# Tracing side-chain changes in a minibinder against a Nocardia tail terminator

The target is the tail terminator from Nocardia.

Target sequence: MPLPPYPEFDEVMRALLADIAPVVTFESDQIEPPYIYVTRVGGREDGVADNPVIDVEYVAATRAESKQLKTAGQERIRNAGNTAPGGFLIDVAEETSGGQYIPPQNRELRGVTATVRLSYRRPRA

Starting minibinder sequence: SNEDLERFYSALLSRLMREYGEAARRGASEDKLAKMWAEIRDVKMKLGETYKRMHEEERRANQ

Predicted complex (target, then binder):
């Protein structure tokens, strides 16, 4: 009988953050702020848990709003260890680096980055 | 291999982020910072695609 796969990192991030703003895995000129853009940039599964390193961009129409999103997201991540949001068993959740201001792109957008490390288990059968 | 690409893009992303942080601290122009960030986003997209393929490989191996 096959083992269930680990959850996709973006589904776990949605369980953590989507009530703050929509969580997306791609950027497009068509996406209206605010949104939280997530990309897996590291980490490996170790047989017990998946351990992604995730780059997070908190994007909004104003600098103040983007900082507010980051503050809310940072607090959510700080409190997520040993919890099960959306049924995803999270062993570890931490922000491993403070974000940098994202420069304006082709649109009136303001962003702040952060890096997050999660550890979570396979779903229960 | 996806593992080779992961190592390559991960190392490249780390270097680009350090260079961006240094440029921002030195007060580089917004135009320069935006060009640097565009490259960072491109690498982040490629790394993310690489992880998607690695996860697909893991899923097939568990069938």
């Amino acid at each position: 009988m096959p083992l269930p796969p680990y959850p996709e990192f973006d589904e776990v991030m949605r369980a953590l953050l989507a009530d703050i703003a929509p969580v997306v895995t791609f950027e497009s000129d068509q996406i209206e702020p605010p949104y939280i853009y997530v990309t897996r940039v590291g980490g490996r599964e170790d047989g017990v848990a998946d351990n992604p390193v995730i780059d997070v961009e908190y994007v909004a129409a104003t600098r103040a709003e983007s900082k507010q999103l980051k503050t809310a997201g940072q607090e959510r991540i700080r409190n997520a260890g040993n919890t099960a949001p959306g049924g995803f068993l999270i062993d570890v959740a931490e922000e491993t680096s403070g974000g940098q201001y994202i420069p304006p792109q082709n649109r009136e957008l303001r962003g702040v980055t952060a890096t997050v490390r999660l550890s979570y288990r396979r779903p229960r059968a | 291999s996806n593992e080779d690409l992961e190592r390559f893009y991960s190392a490249l992303l780390s270097r680009l982020m350090r260079e961006y942080g240094e440029a921002a601290r030195r007060g580089a122009s917004e135009d320069k910072l935006a060009k640097m960030w565009a490259e960072i986003r491109d690498v982040k997209m490629k790394l993310g695609e690489t992880y998607k393929r690695m996860h697909e490989e893991e899923r097939r191996a568990n069938q």

Every structure and every effect on binding described here is a computed prediction, not a measurement.

## 1. R41Y/K44Y/G48Q

R41Y/K44Y/G48Q likely disfavors complex formation, and by a wide margin. In the starting design, Arg41 on the binder's second helix forms salt bridges with target Glu27 and Glu57, while binder Lys44 pairs with target Asp55 and Glu57. Binder Gly48 just grazes target Thr39 and Arg40.

The variant cannot be placed reliably on the target, so its contacts are unknown. Removing positive charges from an acidic patch is a plausible cause, though glutamine might also crowd the space that glycine leaves open. The starting design remains the running best.

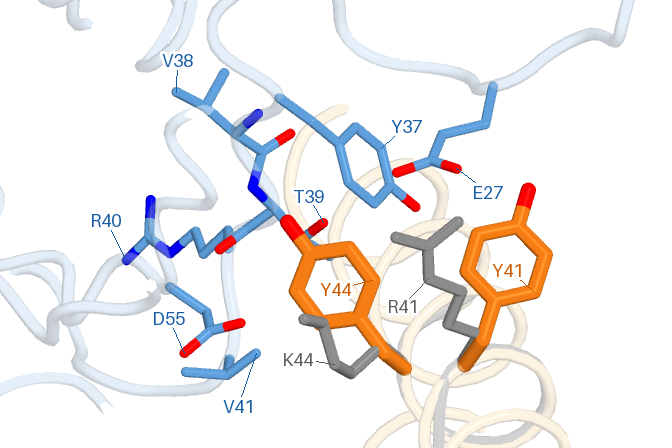
K44Y and R41Y overlaid on the earlier design's pose near target Glu27, Tyr37 and Asp55, with old side chains in gray, new ones in orange and target residues in blue. In every panel, a dashed line is a polar contact in that particular model; the discussion ignores those that don't recur across predictions.

## 2. E30D

In silico, the E30D variant's affinity is on par with the running best. Binder Glu30, on helix 2, only brushes target Pro104, and the shorter aspartate does the same. A salt bridge appears elsewhere, between binder Glu58 and target Arg122, without a net benefit. Swapping one acid for another at the rim seems to matter little, and the change is not kept.

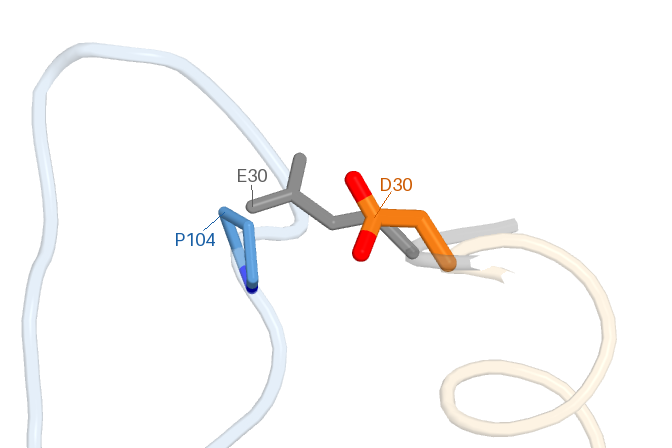
E30D beside target Pro104.

## 3. E6K/R41H

Predicted affinity following E6K/R41H turns out essentially unchanged. Binder Glu6, on helix 1, has a salt bridge to target Arg44, whereas lysine there finds no lasting partner. Binder His41 gives up arginine's bridges to target Glu27 and Glu57 and rests against target Tyr37.

Meanwhile, binder Met45 and Glu49 settle against target Phe26, and binder Glu58 pairs with target Arg122. These gains may offset the lost charge pairs. Neither change is carried forward.

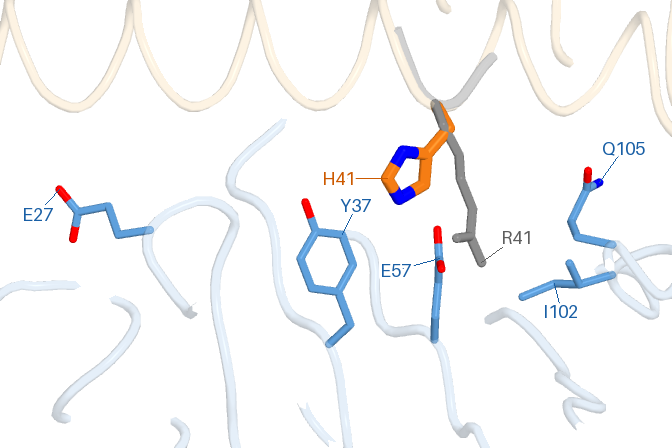
R41H among target Glu27, Tyr37 and Glu57.

## 4. E30L/W37K

With E30L/W37K, the binder is predicted to be looser than the running best. Binder Trp37, on helix 2, lays its broad ring against target Ile102, Pro103 and Thr113, while binder Glu30 is peripheral. No dependable binding arrangement emerges for the variant. A thin, charged lysine is probably a poor cover for that largely nonpolar patch, although its effect cannot be separated from the leucine's. Both changes are dropped.

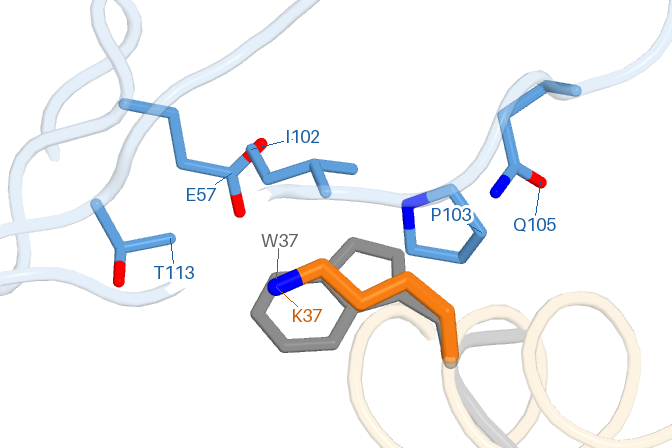
W37K superimposed on the earlier design's pose, with target Ile102, Pro103 and Thr113.

## 5. G21H/E30W/K44Y

G21H/E30W/K44Y is expected to strongly disfavor complex formation. Binder Gly21, on helix 1, and Glu30 make only glancing contact with target Gln100 and Pro104, respectively, and both receive bulky rings. Binder Lys44 again loses the charge that pairs with target Asp55 and Glu57.

The variant's position on the target is too uncertain to interpret. K44Y is shared with trial 1, which makes it the leading suspect, but crowding by the other rings remains possible. The running best stays as it is.

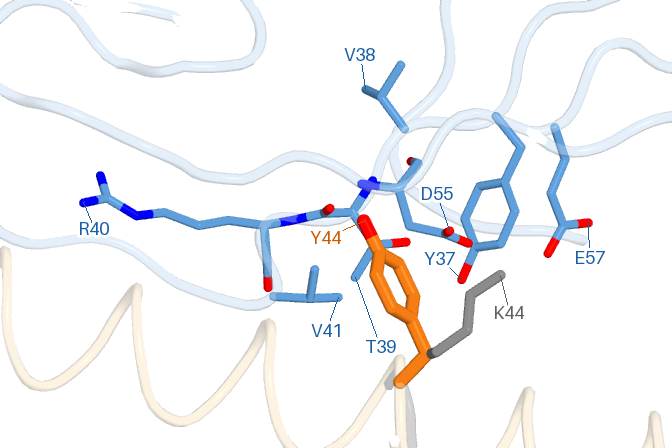
K44Y laid onto the earlier design's pose near target Thr39, Val41, Asp55 and Glu57.

## 6. L13K/E30G

The computed affinity of L13K/E30G is level with the running best. Binder Leu13, on helix 1, leans on target Val41. Lysine preserves that contact, presumably through its hydrocarbon stem, and adds a salt bridge to target Asp55. Binder Gly30 skims target Pro103 instead of Pro104.

Elsewhere, binder Trp37 gains a hydrogen bond to target Glu57 and binder Lys44 meets target Val41. However, binder Tyr20 loses its hydrogen bond to the backbone of target Tyr101, and binder Ala34 leaves target Pro103. The exchanges appear to cancel, and neither change is kept.

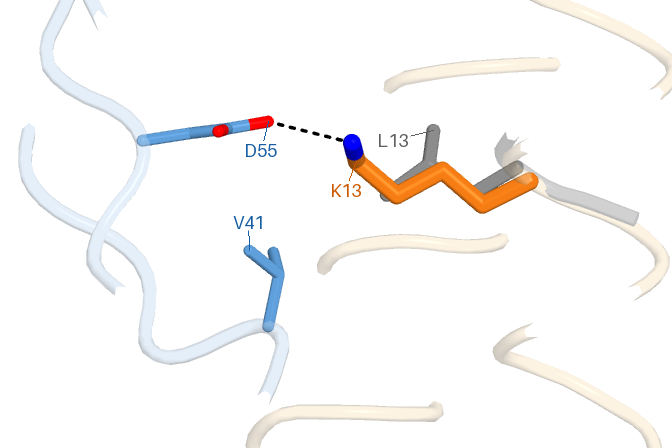
L13K next to target Val41 and Asp55.

## 7. M17K/A34M/E58R

Modelled affinity following M17K/A34M/E58R turns out higher. Binder Met17, on helix 1, has no steady partner, but lysine there reaches target Asp55 to form a salt bridge. On helix 2, Met34 offers target Pro103 a larger nonpolar side chain than alanine does. Binder Glu58 sits close to target Glu45, so arginine converts a likely repulsion into a salt bridge.

Binder Lys44 also gains contact with target Thr39, while binder Tyr20 loses its hydrogen bond to the target backbone. Each change makes chemical sense, but none can be credited alone. All three enter the running best.

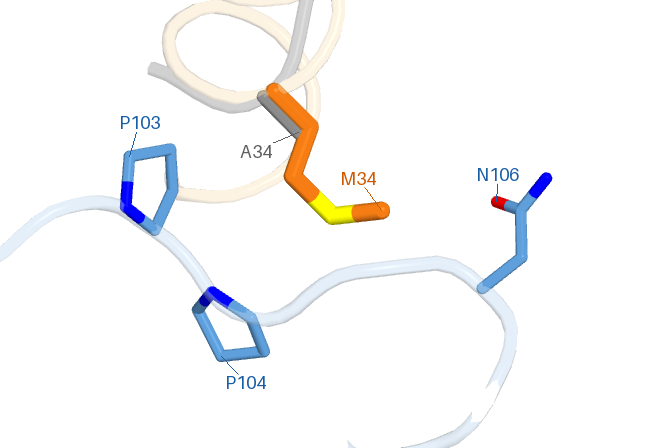
A34M with target Pro103, Pro104 and Asn106.

## 8. K17R/K44N

K17R/K44N gives a binder predicted to be far looser than the running best. Binder Lys17 and Lys44 both pair with target Asp55, and Lys44 also engages target Glu57 and Thr39. Arginine retains the charge at position 17, whereas asparagine at 44 is short and neutral. That makes K44N the likelier cause, though there is no trustworthy model of the variant complex to confirm it. Both changes are discarded.

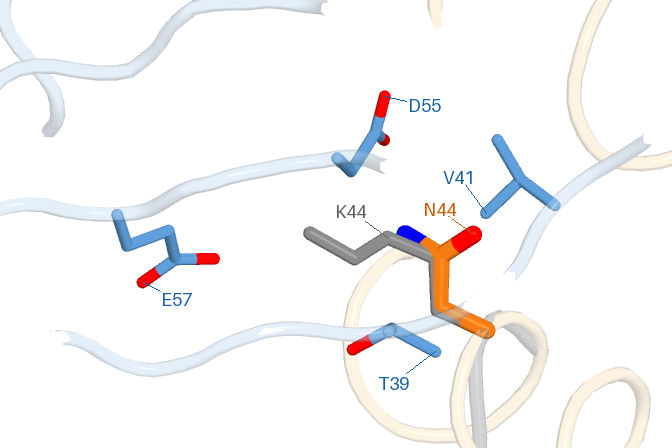
K44N overlaid on the earlier design's pose, with target Thr39, Val41, Asp55 and Glu57.

## 9. K44M

K44M likely disfavors complex formation severely. This change isolates binder Lys44, with its salt bridges to target Asp55 and Glu57. Methionine is similarly long and flexible but uncharged, and with it the binder finds no well-defined place on the target. The natural inference is that nonpolar contact is insufficient here and the acidic pair needs a positive partner. Lys44 stays.

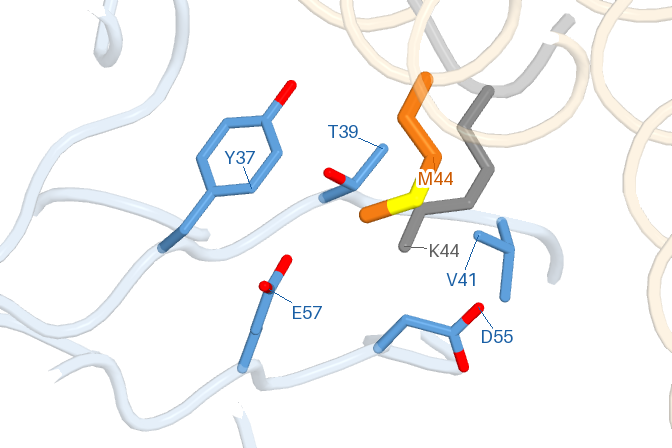
K44M near target Tyr37, Thr39, Val41, Asp55 and Glu57.

## 10. K35R

In silico, the K35R variant's affinity roughly matches the running best. Binder position 35 lies on helix 2, but neither lysine nor arginine there makes sustained contact with the target. With the charge conserved and no partner involved, there is probably little to alter. The change is not adopted.

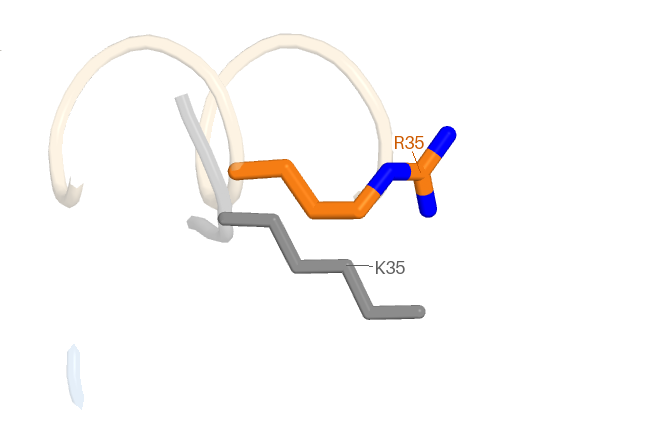
K35R on the binder, with no target residue close enough to be drawn.

## 11. Y20T/R59I/N62I

Predicted affinity after Y20T/R59I/N62I comes out lower. Binder Tyr20 lies against target Pro103, a contact the smaller threonine loses. Near the end of helix 2, Ile59 keeps arginine's contact with target Pro5, and Ile62 sits against target Pro2, which asparagine only grazes.

Binder Met34 also meets target Arg107, and binder Arg41 and Tyr51 hydrogen-bond to the backbones of target Pro103 and Gly42, respectively. The design fares worse despite these additions. Losing the Tyr20 ring may outweigh them, but the contacts do not settle it. None of the changes is kept.

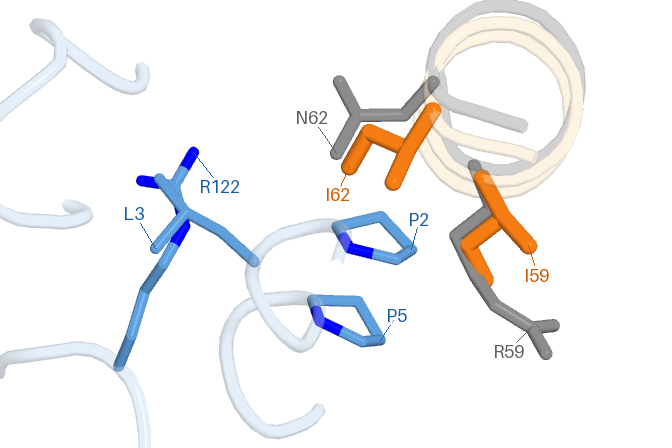
N62I and R59I beside target Pro2, Leu3, Pro5 and Arg122.

## 12. W37Y

W37Y likely leaves complex formation about where it is. Like tryptophan, binder Tyr37 covers target Ile102 and Pro103, and it adds a hydrogen bond to target Glu57. Binder Arg59 also picks up a salt bridge to target Glu8. Taken with trial 4, this suggests that an aromatic face is what suits the site, with the extra polar contacts adding little. The running best retains Trp37.

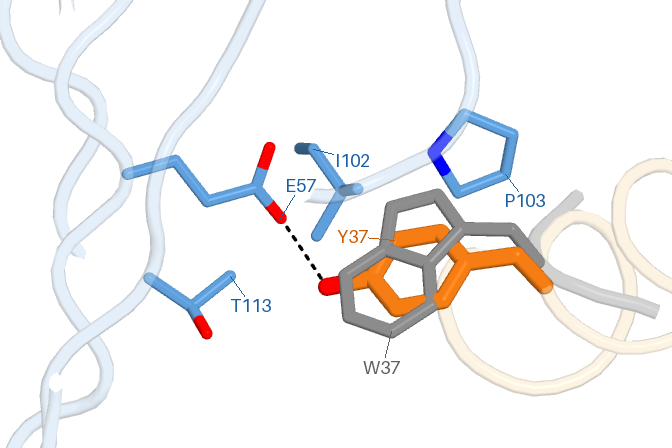
W37Y among target Glu57, Ile102, Pro103 and Thr113.

## 13. R59N

The R59N variant's computed affinity is on par with the running best. Binder Arg59 rests against target Pro5, and asparagine does so too despite being shorter and neutral. This spot near the binder's C-terminus apparently needs neither arginine's length nor its charge. The change is left behind.

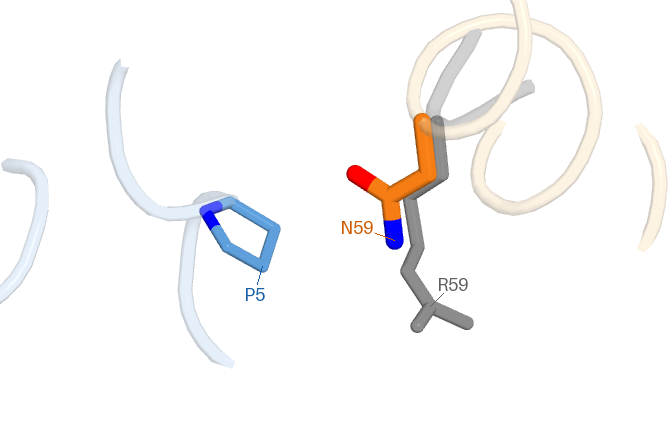
R59N next to target Pro5.

## 14. E30R/K44G/N62H

Expected affinity following E30R/K44G/N62H is much lower. In the running best, binder Glu30 contacts target Pro104, and binder Asn62 lightly brushes target Pro2, Leu3 and Arg122. Glycine at binder position 44 removes the whole side chain that bridges target Asp55 and Glu57, and it may also weaken the helix.

The variant has no reliable docking geometry. Given trial 9, losing Lys44 could be enough to explain the drop, though the other changes may contribute. All three are rejected.

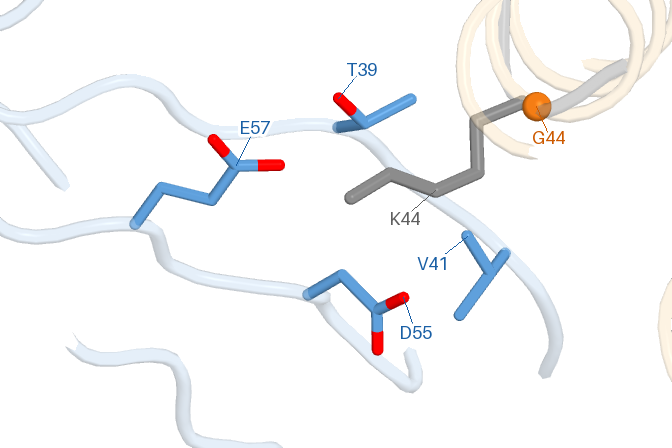
K44G placed on the earlier design's pose near target Thr39, Val41, Asp55 and Glu57.

## 15. R41N/Y51S

With R41N/Y51S, binding is modelled as far looser than for the running best. Binder Arg41 bridges target Glu27 and Glu57 and lies along target Tyr37 and Gln105. Binder Tyr51, further along helix 2, covers the target strand at Arg40, Val41 and Gly42.

Both replacements are small and polar, and the resulting complex is too uncertain to read. Since trial 3 tolerates histidine at 41, losing the Tyr51 ring may be the greater cost, but asparagine need not behave like histidine. Neither change is kept.

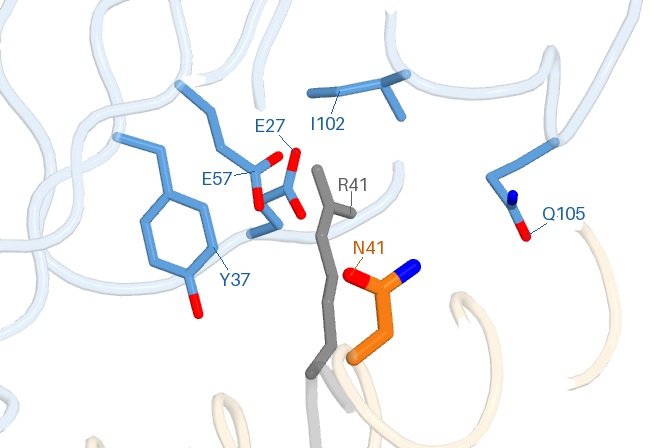
R41N with target Glu27, Tyr37, Glu57 and Gln105.

## 16. A11P/D31A

A11P/D31A likely favors complex formation. Neither binder position, 11 on helix 1 or 31 on helix 2, holds a steady target contact before or after. Elsewhere, binder Tyr20 regains its hydrogen bond to the backbone of target Tyr101, while binder Lys44 moves against target Tyr37 and Val41 and loses its bridge to Asp55.

The contacts do not clearly explain the gain. A shift in how the helices sit is conceivable, but proline usually disrupts helices, so I would not generalize from this. Both changes join the running best.

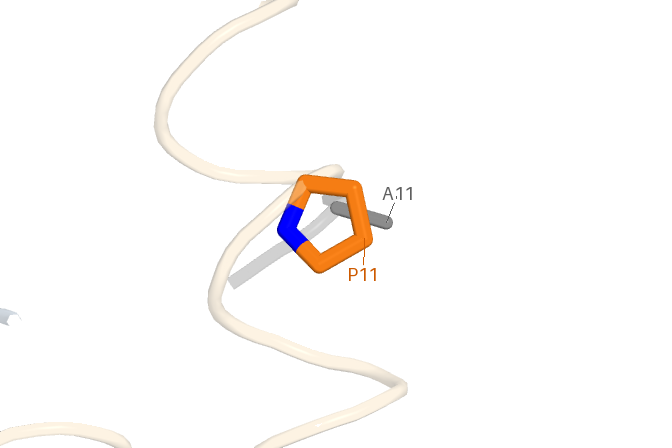
A11P on the binder, with no target residue near enough to show.

## 17. E49L

In silico, the E49L variant's affinity improves over the running best. Binder Glu49, on helix 2, has no stable partner, whereas leucine nestles against target Phe26. Binder Met45, one turn away, joins it, so the gain plausibly comes from a small hydrophobic cluster around that ring.

Binder Lys44 recovers its bridge to target Asp55 while leaving Tyr37, and binder Lys52 meets target Glu27. In exchange, binder Arg41 loses its bridge to target Glu27, and binder Arg58 draws away from target Glu45. E49L is carried forward.

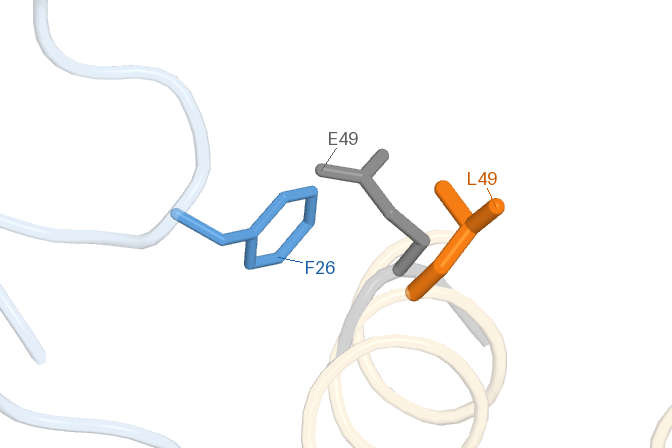
E49L beside target Phe26.

## 18. K17M/A31D/M34A

Predicted affinity following K17M/A31D/M34A turns out lower. All three changes restore starting residues. Binder Met17 cannot keep lysine's salt bridge to target Asp55, binder Ala34 scarcely reaches target Pro103, and binder position 31 remains out of contact.

Binder Lys44 also slips away from target Thr39 and Val41, and a new hydrogen bond from binder Ser10 to the backbone of target Val41 evidently does not compensate. This supports the earlier changes as a group without ranking them, and the running best keeps them.

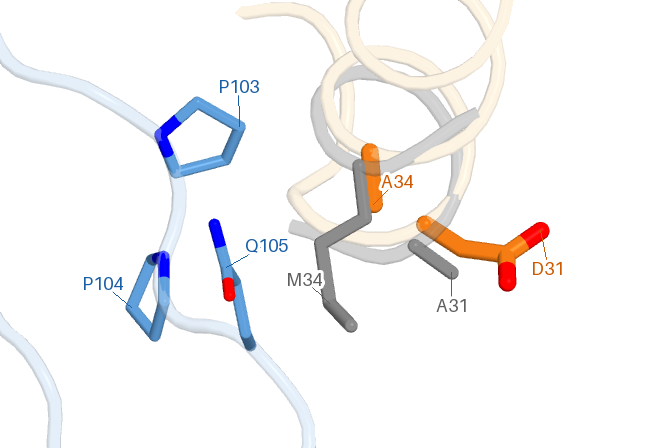
M34A and A31D near target Pro103, Pro104 and Gln105.

## 19. K17R/Y51F/H55W

K17R/Y51F/H55W yields a binder expected to be about as tight as the running best. Binder Arg17 maintains the bridge to target Asp55, and binder Phe51 covers target Arg40, Val41 and Gly42 as tyrosine does, suggesting that the hydroxyl is dispensable. On helix 2, His55 contacts target Tyr6 and hydrogen-bonds to target Glu8. Tryptophan instead bonds to the backbone of Tyr6 and leans on Glu8.

Binder Lys52 trades contact with target Glu27 for a bridge to Glu8, and binder Arg58 pairs with target Glu45 again. Similar chemistry seems to do a similar job, and the changes are not adopted.

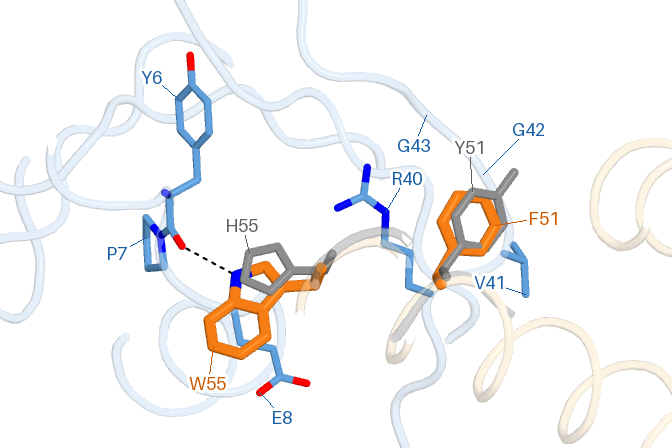
Y51F and H55W with target Tyr6, Glu8, Arg40, Val41 and Gly42.

## The overall best design

The overall best is the design from trial 17, carrying A11P/M17K/D31A/A34M/E49L/E58R. It is predicted to bind far better than the starting design, and its interface is modelled with confidence.

Final sequence: SNEDLERFYSPLLSRLKREYGEAARRGASEAKLMKMWAEIRDVKMKLGLTYKRMHEERRRANQ

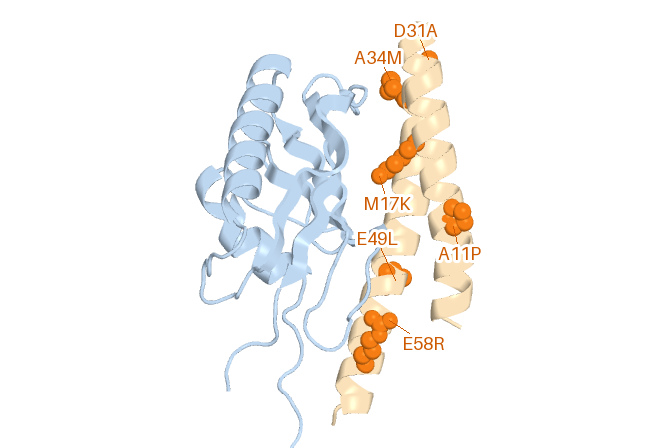
The whole final complex, with the target in pale blue, the binder in pale orange and side chains that differ from the start as orange spheres.

## What this target wants from a binder

Above all, the predictions favor positive charge facing target Asp55 and Glu57. Binder Lys44 has the strongest support, since every variant replacing it fares far worse, including methionine alone. Lysine or arginine at binder position 17 supplies another partner for target Asp55. Binder Arg41 pairs with target Glu57, although histidine is tolerated there in one combination.

Around that charged center, the predictions favor substantial nonpolar side chains. The target loop at Ile102 and Pro103 suits tryptophan or tyrosine at binder position 37, flanked by binder Tyr20 and Met34, whose support comes only from combined changes. The target strand around Val41 takes tyrosine or phenylalanine at binder position 51, alongside binder Leu13 and Leu47. Target Phe26 favors leucine over glutamate at binder position 49, next to Met45.

Binder positions 30, 35 and 59 tolerate the single changes tried. Binder Arg58 is less certain than trial 7 suggests, because in the final design it lies near the like-charged target Arg44 and lacks its bridge to Glu45. The predictions argue against neutralizing binder Lys44 and, more tentatively, against replacing the rings at binder positions 20, 37 and 51 with small polar or charged side chains.